Student: The starting design is a nanobody against a Nocardioides protein of the haloacid dehalogenase superfamily, subfamily IA, variant 3.

The target sequence is: MTATLAAVLWDMDGTLIDSEPIWIAQQFVLAEQHGATWSTEQGLALVGADMHDTARAMQAVGVDLDSVELVATLERAVIDSLRETVLWRPGARELLSALRQRGIPCAIATTSSHEMAELVASAAPDGAISVVVGSEDVTRTKPSPEPYLRAAELLGVRIEQCVAVEDSPNGLASAVASGAATVAVPNDAVLPEAGAFTTWPTLAGRTVADLAALLG

The starting binder is: EVQLVESGGGVVQPGRSLRLSCAASGFIIIFNRMHWVRQAPGKGLEWIGNILSEENIYYNPSLKSLVTISRDDSTNTLYLQMNSLRAEDTAIYYCARDTRPGQPTDDIKYFDSWGKGTLVTVSS

Modelled complex:
């Protein structure tokens, strides 16, 4: 008998949605506006990073904004781009809808802003995502377990009855450290070959039963 | 190749403290639940505790006042701090890796990799 699945805690960028190309494109736009040179390699190196790490990297190449303003500018540009179409990763919407039908709550735990997480949650199947934890909602971002622990707390569930889903090394470290049963769904980032997590190549075709089995 | 190498054992007097190290190679410690286990002379294996993160550490209730588990992620090293040592703490101390996702376990048969152990002798 598997333990009861109380909630699923979702990373956002690269896990629920395919947003990394949009982030990188907006990093290029911002760098160009400040006469700075940016590269795809630099953008890819920041996948899953804290937004303040992104700000420091862009400041280092010449973007003349303080960290708060840089993050806000970049996030606004990404939000505007996503407002027209949210590009869900294969299987993400289907699994969110199936969880909703079973009355299993979901949360977002992301290094992106609370506002962006709310936008993505509002585009999800109705009522599927009831809690968002953005960068502003924690004192320590990923790889700290705090974002996942906070998400479980706000949902009123025990972390040991949660499944966390991640696509990045920092996020995976965060989810594992929280004690949630952890699934890695690779995207652009290189992930460890082994650890206290299960790897699924895709969410497509995955079921609520598959998630619940991870608790056993 | 996954390797776990314990060190820091030796002879210590009762009442003293000792810190054991477990150097891990071939995998990244922060993605794994790491355990300490000991075996006293003529006894079976006794689980001491585990660490998944600074926020997720579990101890054998009979030992928790004696021990502290920690790690240094930058050096990929697990530690066991033992305080107020007694003759009954004489044992071979092992570190072990647990790659199972989810709920922590003290069931040592599920640990997939073990070090060779380091001997601690508590004697006057």
């Amino acid at each position: 008998m598997t333990a009861t699945l109380a909630a699923v805690l979702w990373d956002m960028d690269g896990t629920l949605i395919d947003s990394e190309p949009i982030w990188i494109a907006q990093q290029f736009v911002l760098a160009e506006q400040h006469g700075a040179t940016w590269s795809t390699e630099q953008g890819l190196a920041l996948v899953g990073a804290d937004m303040h790490d992104t700000a420091r990297a862009m400041q280092a190449v010449g973007v003349d904004l303080d960290s708060v303003e840089l993050v806000a500018t970049l996030e606004r540009a990404v939000i505007d781009s996503l407002r027209e179409t949210v590009l869900w990763r294969p299987g993400a919407r289907e699994l969110l809808s199936a969880l909703r039908q079973r009355g299993i709550p979901c949360a977002i735990a992301t290094t992106s802003s609370h506002e962006m997480a709310e936008l993505v949650a509002s585009a999800a199947p109705d009522g599927a995502i009831s809690v968002v934890v953005g960068s502003e909602d924690v004192t320590r971002t990923k790889p700290s377990p705090e974002p996942y622990l906070r998400a479980a707390e706000l949902l009123g569930v025990r972390i040991e009855q949660c499944v966390a889903v991640e696509d990045s090394p920092n996020g995976l470290a965060s989810a594992v450290a929280s004690g949630a049963a952890t699934v890695a769904v690779p995207n652009d980032a290189v992930l460890p070959e082994a650890g206290a997590f299960t790897t699924w190549p895709t969410l497509a075709g995955r079921t609520v039963a598959d998630l619940a089995a991870l608790l056993g | 190749e996954v390797q776990l190498v314990e060190s820091g054992g030796g002879v210590v007097q009762p009442g003293r403290s000792l810190r054991l190290s477990c150097a891990a190679s071939g995998f990244i410690i922060i993605f794994n639940r790491m355990h300490w286990v000991r075996q006293a002379p003529g006894k079976g294996l006794e689980w001491i505790g585990n660490i998944l993160s600074e926020e997720n550490i579990y101890y054998n209730p009979s030992l928790k006042s004696l021990v502290t588990i920690s790690r240094d992620d930058s050096t990929n090293t697990l530690y066991l701090q033992m305080n107020s040592l007694r003759a009954e703490d004489t044992a071979i101390y092992y570190c072990a890796r647990d790659t199972r996702p989810g709920q922590p376990t003290d069931d040592i048969k599920y640990f997939d990799s073990w070090g060779k152990g380091t001997l601690v002798t508590v004697s006057s």

How does it sit on the target?

Tutor: All three CDR loops take part. Every structure and outcome we discuss is a computed prediction, not a laboratory measurement. Numbering runs sequentially along each chain and follows no antibody scheme.

In the binder's CDR1, Phe31 nestles between the target's helical Leu172 and Ala173 and its loop residues Pro192 and Phe197, and forms a backbone-to-backbone hydrogen bond with target Ala196. In CDR2, Leu52 rests on target Val176, while Ser53 touches target Ala177 and hydrogen-bonds to its backbone. Binder Glu55 forms a salt bridge with target Arg140 and lies against Pro145. In CDR3, Thr99, Pro101 and Gln103 meet target Gly195, Phe197 and Glu160, respectively.

Student: The first trial puts serine in place of the binder's Asp98, which only grazes target Ala196. What happens?

Tutor: Predicted binding is reduced, so the starting design remains the current lead. The variant cannot be placed reliably on the target. So faint a contact does not explain this, though the aspartate may help shape CDR3.

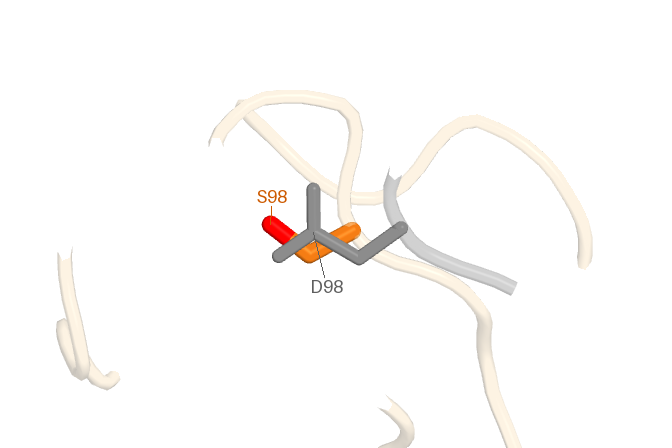
Serine in place of Asp98, with the old side chain gray and the new one orange; target residues, blue in these close-ups, are too distant to appear here. Dashes in these pictures mark polar contacts in a single prediction; the text follows the consensus of the predictions, so the two can differ.

Student: What about valine in place of Asn56? That CDR2 asparagine brushes target Ala177, Ser178 and Gly179.

Tutor: The change is computed to be favorable, and Val56 joins the current lead. It lightly touches target Pro145, Leu149 and Ala177, a nonpolar helical patch that probably suits valine better than an amide.

Contacts also shift elsewhere. Binder Arg33 hydrogen-bonds to the backbone of target Ala180 and touches Ala196, and binder Pro101 gains a backbone hydrogen bond with Thr182 in a target strand. Meanwhile, binder Phe31 leaves target Phe197, Leu52 leaves target Val176, and Ser53 loses its hydrogen bond.

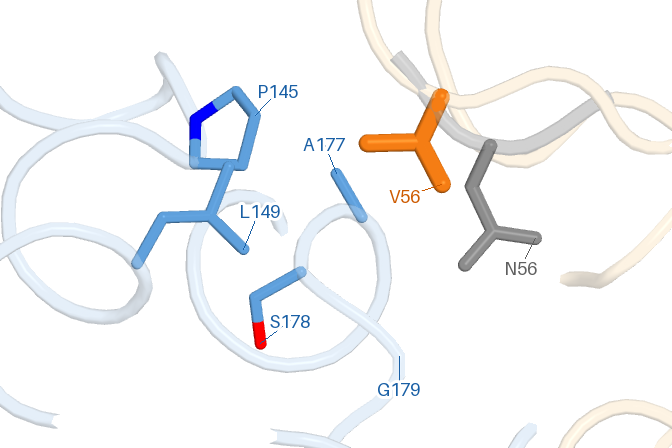
Valine in place of Asn56, with target Pro145, Leu149, Ala177, Ser178 and Gly179.

Student: And glycine in place of Val56, beside that same nonpolar patch?

Tutor: Predicted binding is greatly reduced, and valine stays. No dependable bound arrangement emerges. Glycine offers the patch no side chain and may also loosen CDR2.

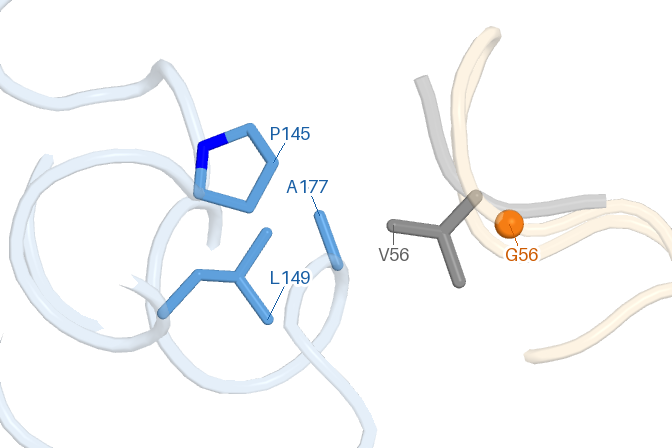
Glycine in place of Val56, with target Pro145, Leu149 and Ala177.

Student: Next the binder gets tryptophan in place of Tyr58 and valine in place of Thr99. The tyrosine hydrogen-bonds to target Glu160, and the threonine skims the target loop from Gly195 to Phe197.

Tutor: Together they are computed to be unfavorable, and neither is kept. The binder's placement becomes uncertain. Both changes remove a hydroxyl, which might matter, but their effects cannot be separated.

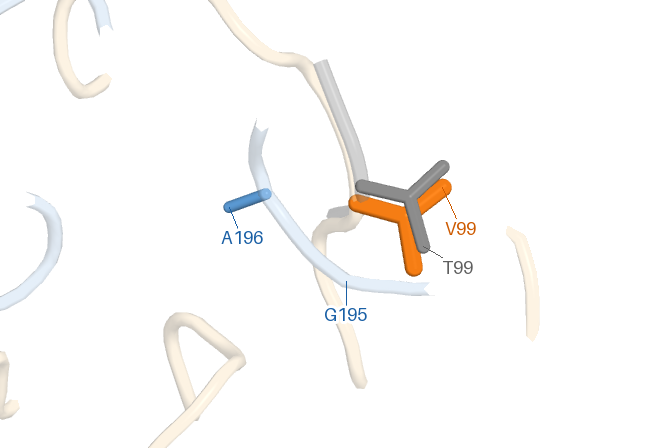
Valine in place of Thr99, with target Gly195 and Ala196.

Student: What about phenylalanine in place of Leu52, with serine in place of Thr99? The binder's leucine now rests on target Ala177, and the threonine skims that same loop.

Tutor: Predicted binding is improved, and both enter the current lead. Phe52 reaches target Gly179 as well as Ala177, while Ser99 keeps threonine's light contacts. Binder Glu55 now presses against target Arg140, although Arg33 loses target Ala196 and Tyr58 loses its bond to target Glu160. The ring's wider coverage may help, but either change could be responsible.

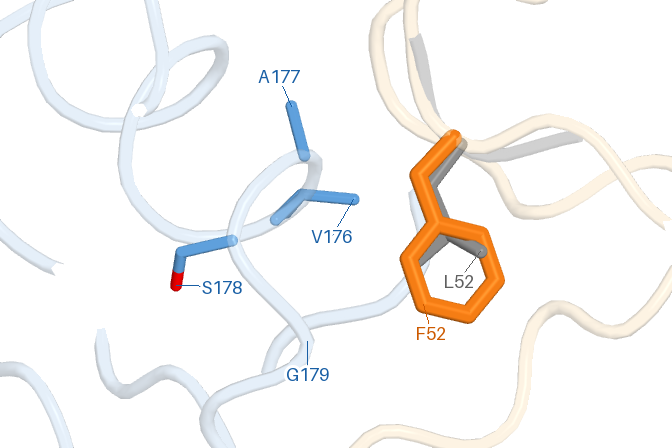
Phenylalanine in place of Leu52, with target Val176, Ala177, Ser178 and Gly179.

Student: Then come tyrosine in place of Phe31 and leucine in place of Phe52. Binder Phe31 sits among target Pro169, Leu172, Ala173 and Pro192, with its backbone bond to Ala196, and Phe52 covers target Ala177 and Gly179.

Tutor: This pair is computed to be favorable, so the current lead now has Tyr31, Val56 and Ser99, with Leu52 restored. Tyr31 keeps phenylalanine's contacts and adds a hydrogen bond to the backbone of target Pro169. Leu52 touches only target Ala177. Binder Tyr58 regains its bond to target Glu160, while Arg33 loses its bond to target Ala180. A ring that fills the pocket and also reaches a backbone carbonyl is a plausible explanation, though tyrosine is not tested alone.

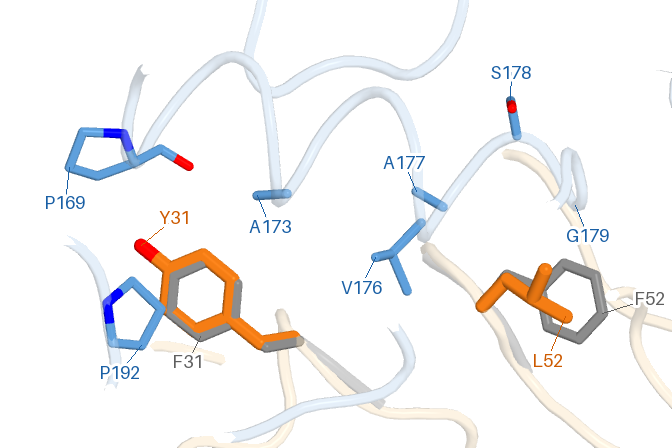
Tyrosine in place of Phe31 and leucine in place of Phe52, with target residues including Pro169, Ala173, Ala177, Gly179 and Pro192.

Student: How about threonine in place of Tyr31, in that pocket, plus isoleucine in place of Ser99, which lightly touches target Gly195 to Phe197?

Tutor: That is computed to be strongly unfavorable, and the current lead stands. There is no trustworthy model of the complex. Threonine is probably too small for the pocket, and isoleucine may crowd the loop, but the blame cannot be divided.

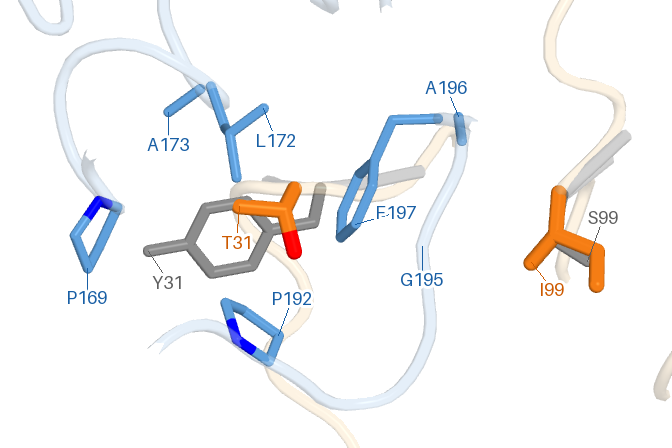
Threonine in place of Tyr31 and isoleucine in place of Ser99, with target Pro169, Leu172, Ala173, Pro192 and Gly195 to Phe197.

Student: The next trial has leucine in place of Arg100, a CDR3 residue in marginal contact with target Ala196.

Tutor: Predicted binding is sharply reduced, so arginine stays. The variant finds no convincing position, and the old contact does not explain why. Like Asp98, Arg100 may support the binder's own loop.

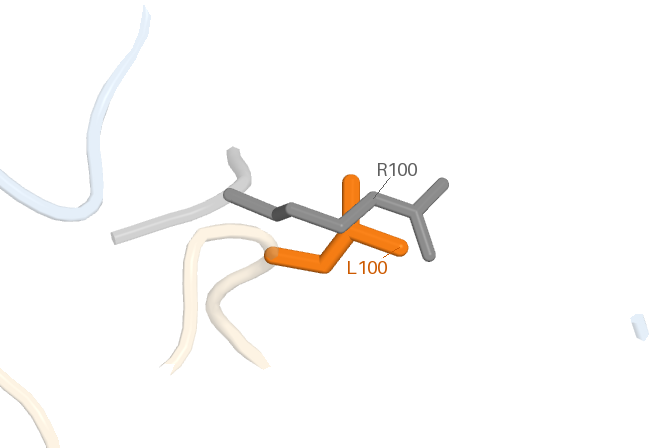
Leucine in place of Arg100, laid onto the earlier design's pose, with no target residue near enough to draw.

Student: And asparagine in place of Tyr58, the binder residue that hydrogen-bonds to target Glu160?

Tutor: Predicted binding is essentially unchanged, and the current lead keeps Tyr58. Asn58 makes no consistent target contact, and the bond from binder Tyr31 to target Pro169 also disappears. Neither hydrogen bond seems essential, which cautions against crediting the earlier gain to Tyr31's hydroxyl alone.

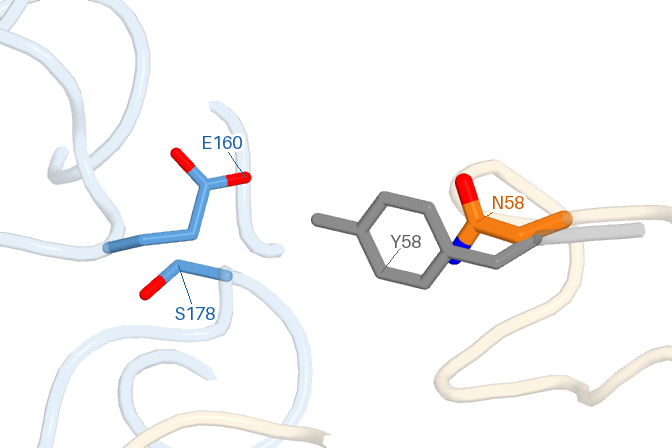
Asparagine in place of Tyr58, with target Glu160 and Ser178.

Student: What does proline in place of Gln103 do? That CDR3 glutamine has glancing contacts with target Ala3, Glu160, Gly179, Ala181, Leu214 and Leu215.

Tutor: Predicted binding is improved, and Pro103 is carried forward. It settles against target Glu160 and Leu215. Binder Pro101 now reaches target Leu214, and Arg33 recovers its bond to the backbone of target Ala180. Proline restricts the backbone, so it may hold CDR3 against the leucines of the target's last helix.

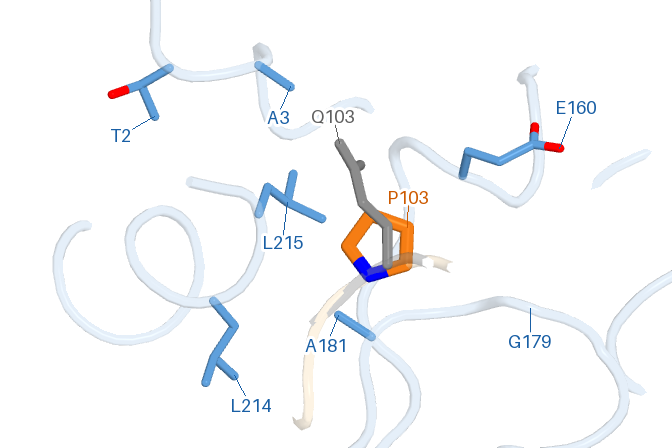
Proline in place of Gln103, with target residues including Glu160, Gly179, Ala181, Leu214 and Leu215.

Student: Now the binder gets glutamate in place of Asp98 and phenylalanine in place of Pro101. The aspartate grazes target Ala196. The proline lies against target Phe197, Thr198 and Leu214 and has its backbone bond with Thr182.

Tutor: The pair is computed to be highly unfavorable, and both are dropped. No clear binding mode is found. Phenylalanine might disrupt proline's close fit, or the longer acid might disturb the loop; this trial cannot tell which.

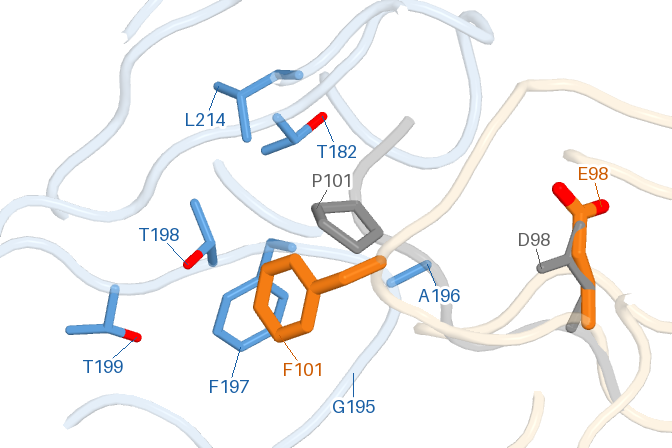
Phenylalanine in place of Pro101 and glutamate in place of Asp98, laid onto the earlier design's pose, with target residues including Thr182, Ala196, Phe197, Thr198 and Leu214.

Student: What about valine in place of Ile30 and histidine in place of Pro103? Binder Ile30 brushes target Ala173 and Val176, while Pro103 rests on target Glu160 and Leu215.

Tutor: Predicted binding is reduced, so neither is adopted. Val30 sits against target Ala173. His103 touches target Glu160 and Gly179 and hydrogen-bonds to the latter's backbone, but loses Leu215. Binder Arg33 adds contacts with target Val176 and Ala196, including a bond to the Val176 backbone. Extra contacts need not make a better design. Losing proline's rigidity may outweigh them, although Val30 could also contribute.

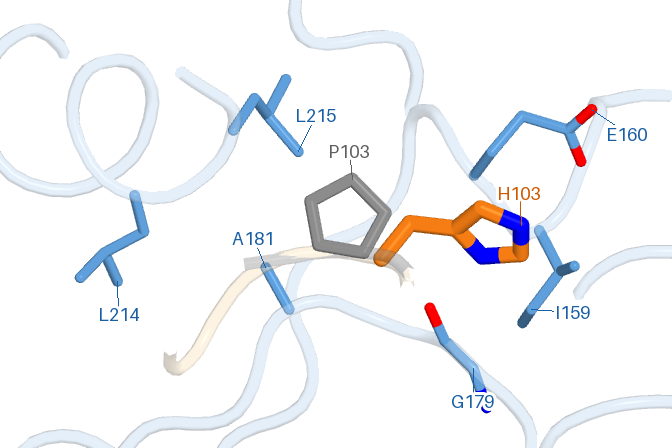
Histidine in place of Pro103, with target residues including Glu160, Gly179, Leu214 and Leu215.

Student: And histidine in place of Tyr31? The binder's tyrosine fills the pocket of target Pro169, Leu172, Ala173 and Pro192, bonding to the backbones of Pro169 and Ala196.

Tutor: Predicted binding is greatly reduced, and Tyr31 stays. The complex cannot be modelled with confidence. Histidine is smaller and more polar, which suggests that this pocket needs a large, mostly nonpolar ring.

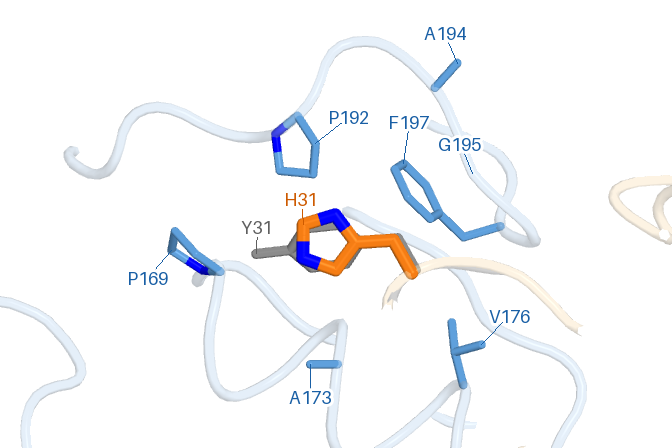
Histidine in place of Tyr31, laid onto the earlier design's pose, with target residues including Pro169, Ala173, Pro192 and Phe197.

Student: Next are glutamine in place of Pro103 and phenylalanine in place of Thr105, both in CDR3. The proline contacts target Glu160 and Leu215, while the threonine has no regular partner on the target.

Tutor: They are computed to be strongly unfavorable, and the current lead is retained. The bound position is unresolved. An earlier lead with Gln103 has a defined interface and differs from this variant only at position 105. Phenylalanine therefore probably adds to the cost of losing proline, perhaps by distorting the loop.

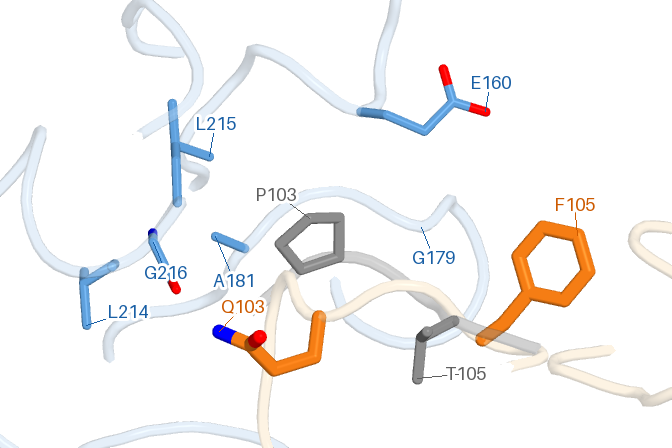
Glutamine in place of Pro103 and phenylalanine in place of Thr105, laid onto the earlier design's pose, with target residues including Glu160, Gly179, Leu214 and Leu215.

Student: How does phenylalanine in place of Val56 fare? The binder's valine now lies against target Pro145.

Tutor: It is computed to be unfavorable, so valine remains. Phe56 reaches target Pro145 and Leu149, binder Asn32 meets target Gly195, and Arg33 meets target Val176. However, binder Glu55 loses its hydrogen bond to target Ser144 and its contact with Pro145. The large ring seems to gain ground at its neighbor's expense.

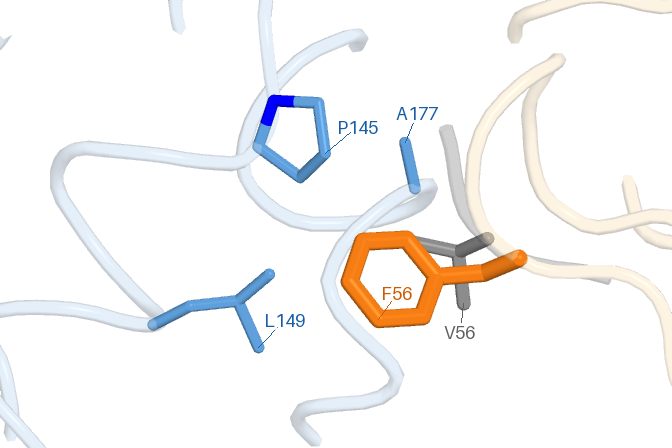
Phenylalanine in place of Val56, with target Pro145, Leu149 and Ala177.

Student: And tyrosine in place of Ser53, a CDR2 residue that just reaches target Pro145 and Ala177?

Tutor: Predicted binding is severely reduced, and serine is kept. No reliable fit emerges. A lightly touching residue can still occupy a narrow space, and tyrosine probably lacks room between these helical residues.

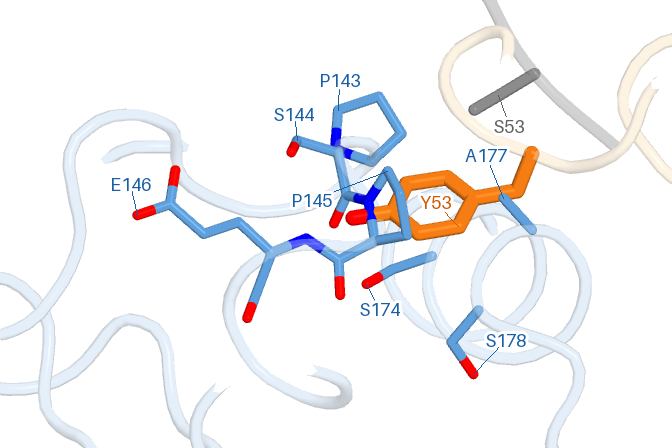
Tyrosine in place of Ser53, laid onto the earlier design's pose, with target residues including Ser144, Pro145, Glu146 and Ala177.

Student: Which design is best overall?

Tutor: The one that differs from the start by Tyr31, Val56, Ser99 and Pro103. Its predicted binding is greatly improved over the start, and its interface is modelled with confidence.

Its sequence is: EVQLVESGGGVVQPGRSLRLSCAASGFIIIYNRMHWVRQAPGKGLEWIGNILSEEVIYYNPSLKSLVTISRDDSTNTLYLQMNSLRAEDTAIYYCARDSRPGPPTDDIKYFDSWGKGTLVTVSS

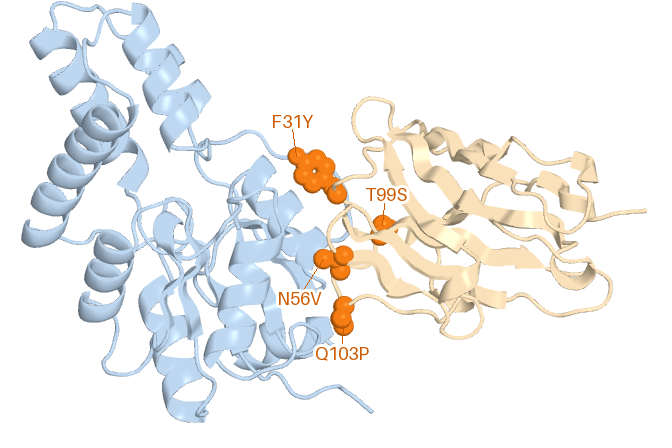
The whole final complex, with the target pale blue, the binder pale orange and the side chains that differ from the start as orange spheres.

Student: So what does this target want from a binder?

Tutor: In CDR1, the predictions favor a large aromatic at position 31, set among target Pro169, Leu172, Ala173 and Pro192 and backbone-bonded to Ala196. Tyrosine and phenylalanine both fit, while histidine fares poorly. Nearby, binder Arg33 bonds to the backbone of target Ala180.

In CDR2, they favor a compact nonpolar side chain at 56 against target Pro145, with valine ahead of asparagine, glycine and phenylalanine. Binder Glu55 supplies an acid for target Arg140 and Ser144, leucine or phenylalanine at 52 covers target Ala177, and position 53 appears best kept small.

In CDR3, the favored design has prolines at 101 and 103. The first bonds through its backbone to target Thr182 and lies on Phe197, Thr198 and Leu214, and the second meets target Glu160 and Leu215. Binder Pro104 rests on target Gly179. Every lead has a small hydroxyl side chain at 99, though that position is never varied alone.

The predictions argue against bulky rings at binder positions 53, 56 and probably 105, and against assuming that Asp98 and Arg100 are free to change just because they hardly touch the target.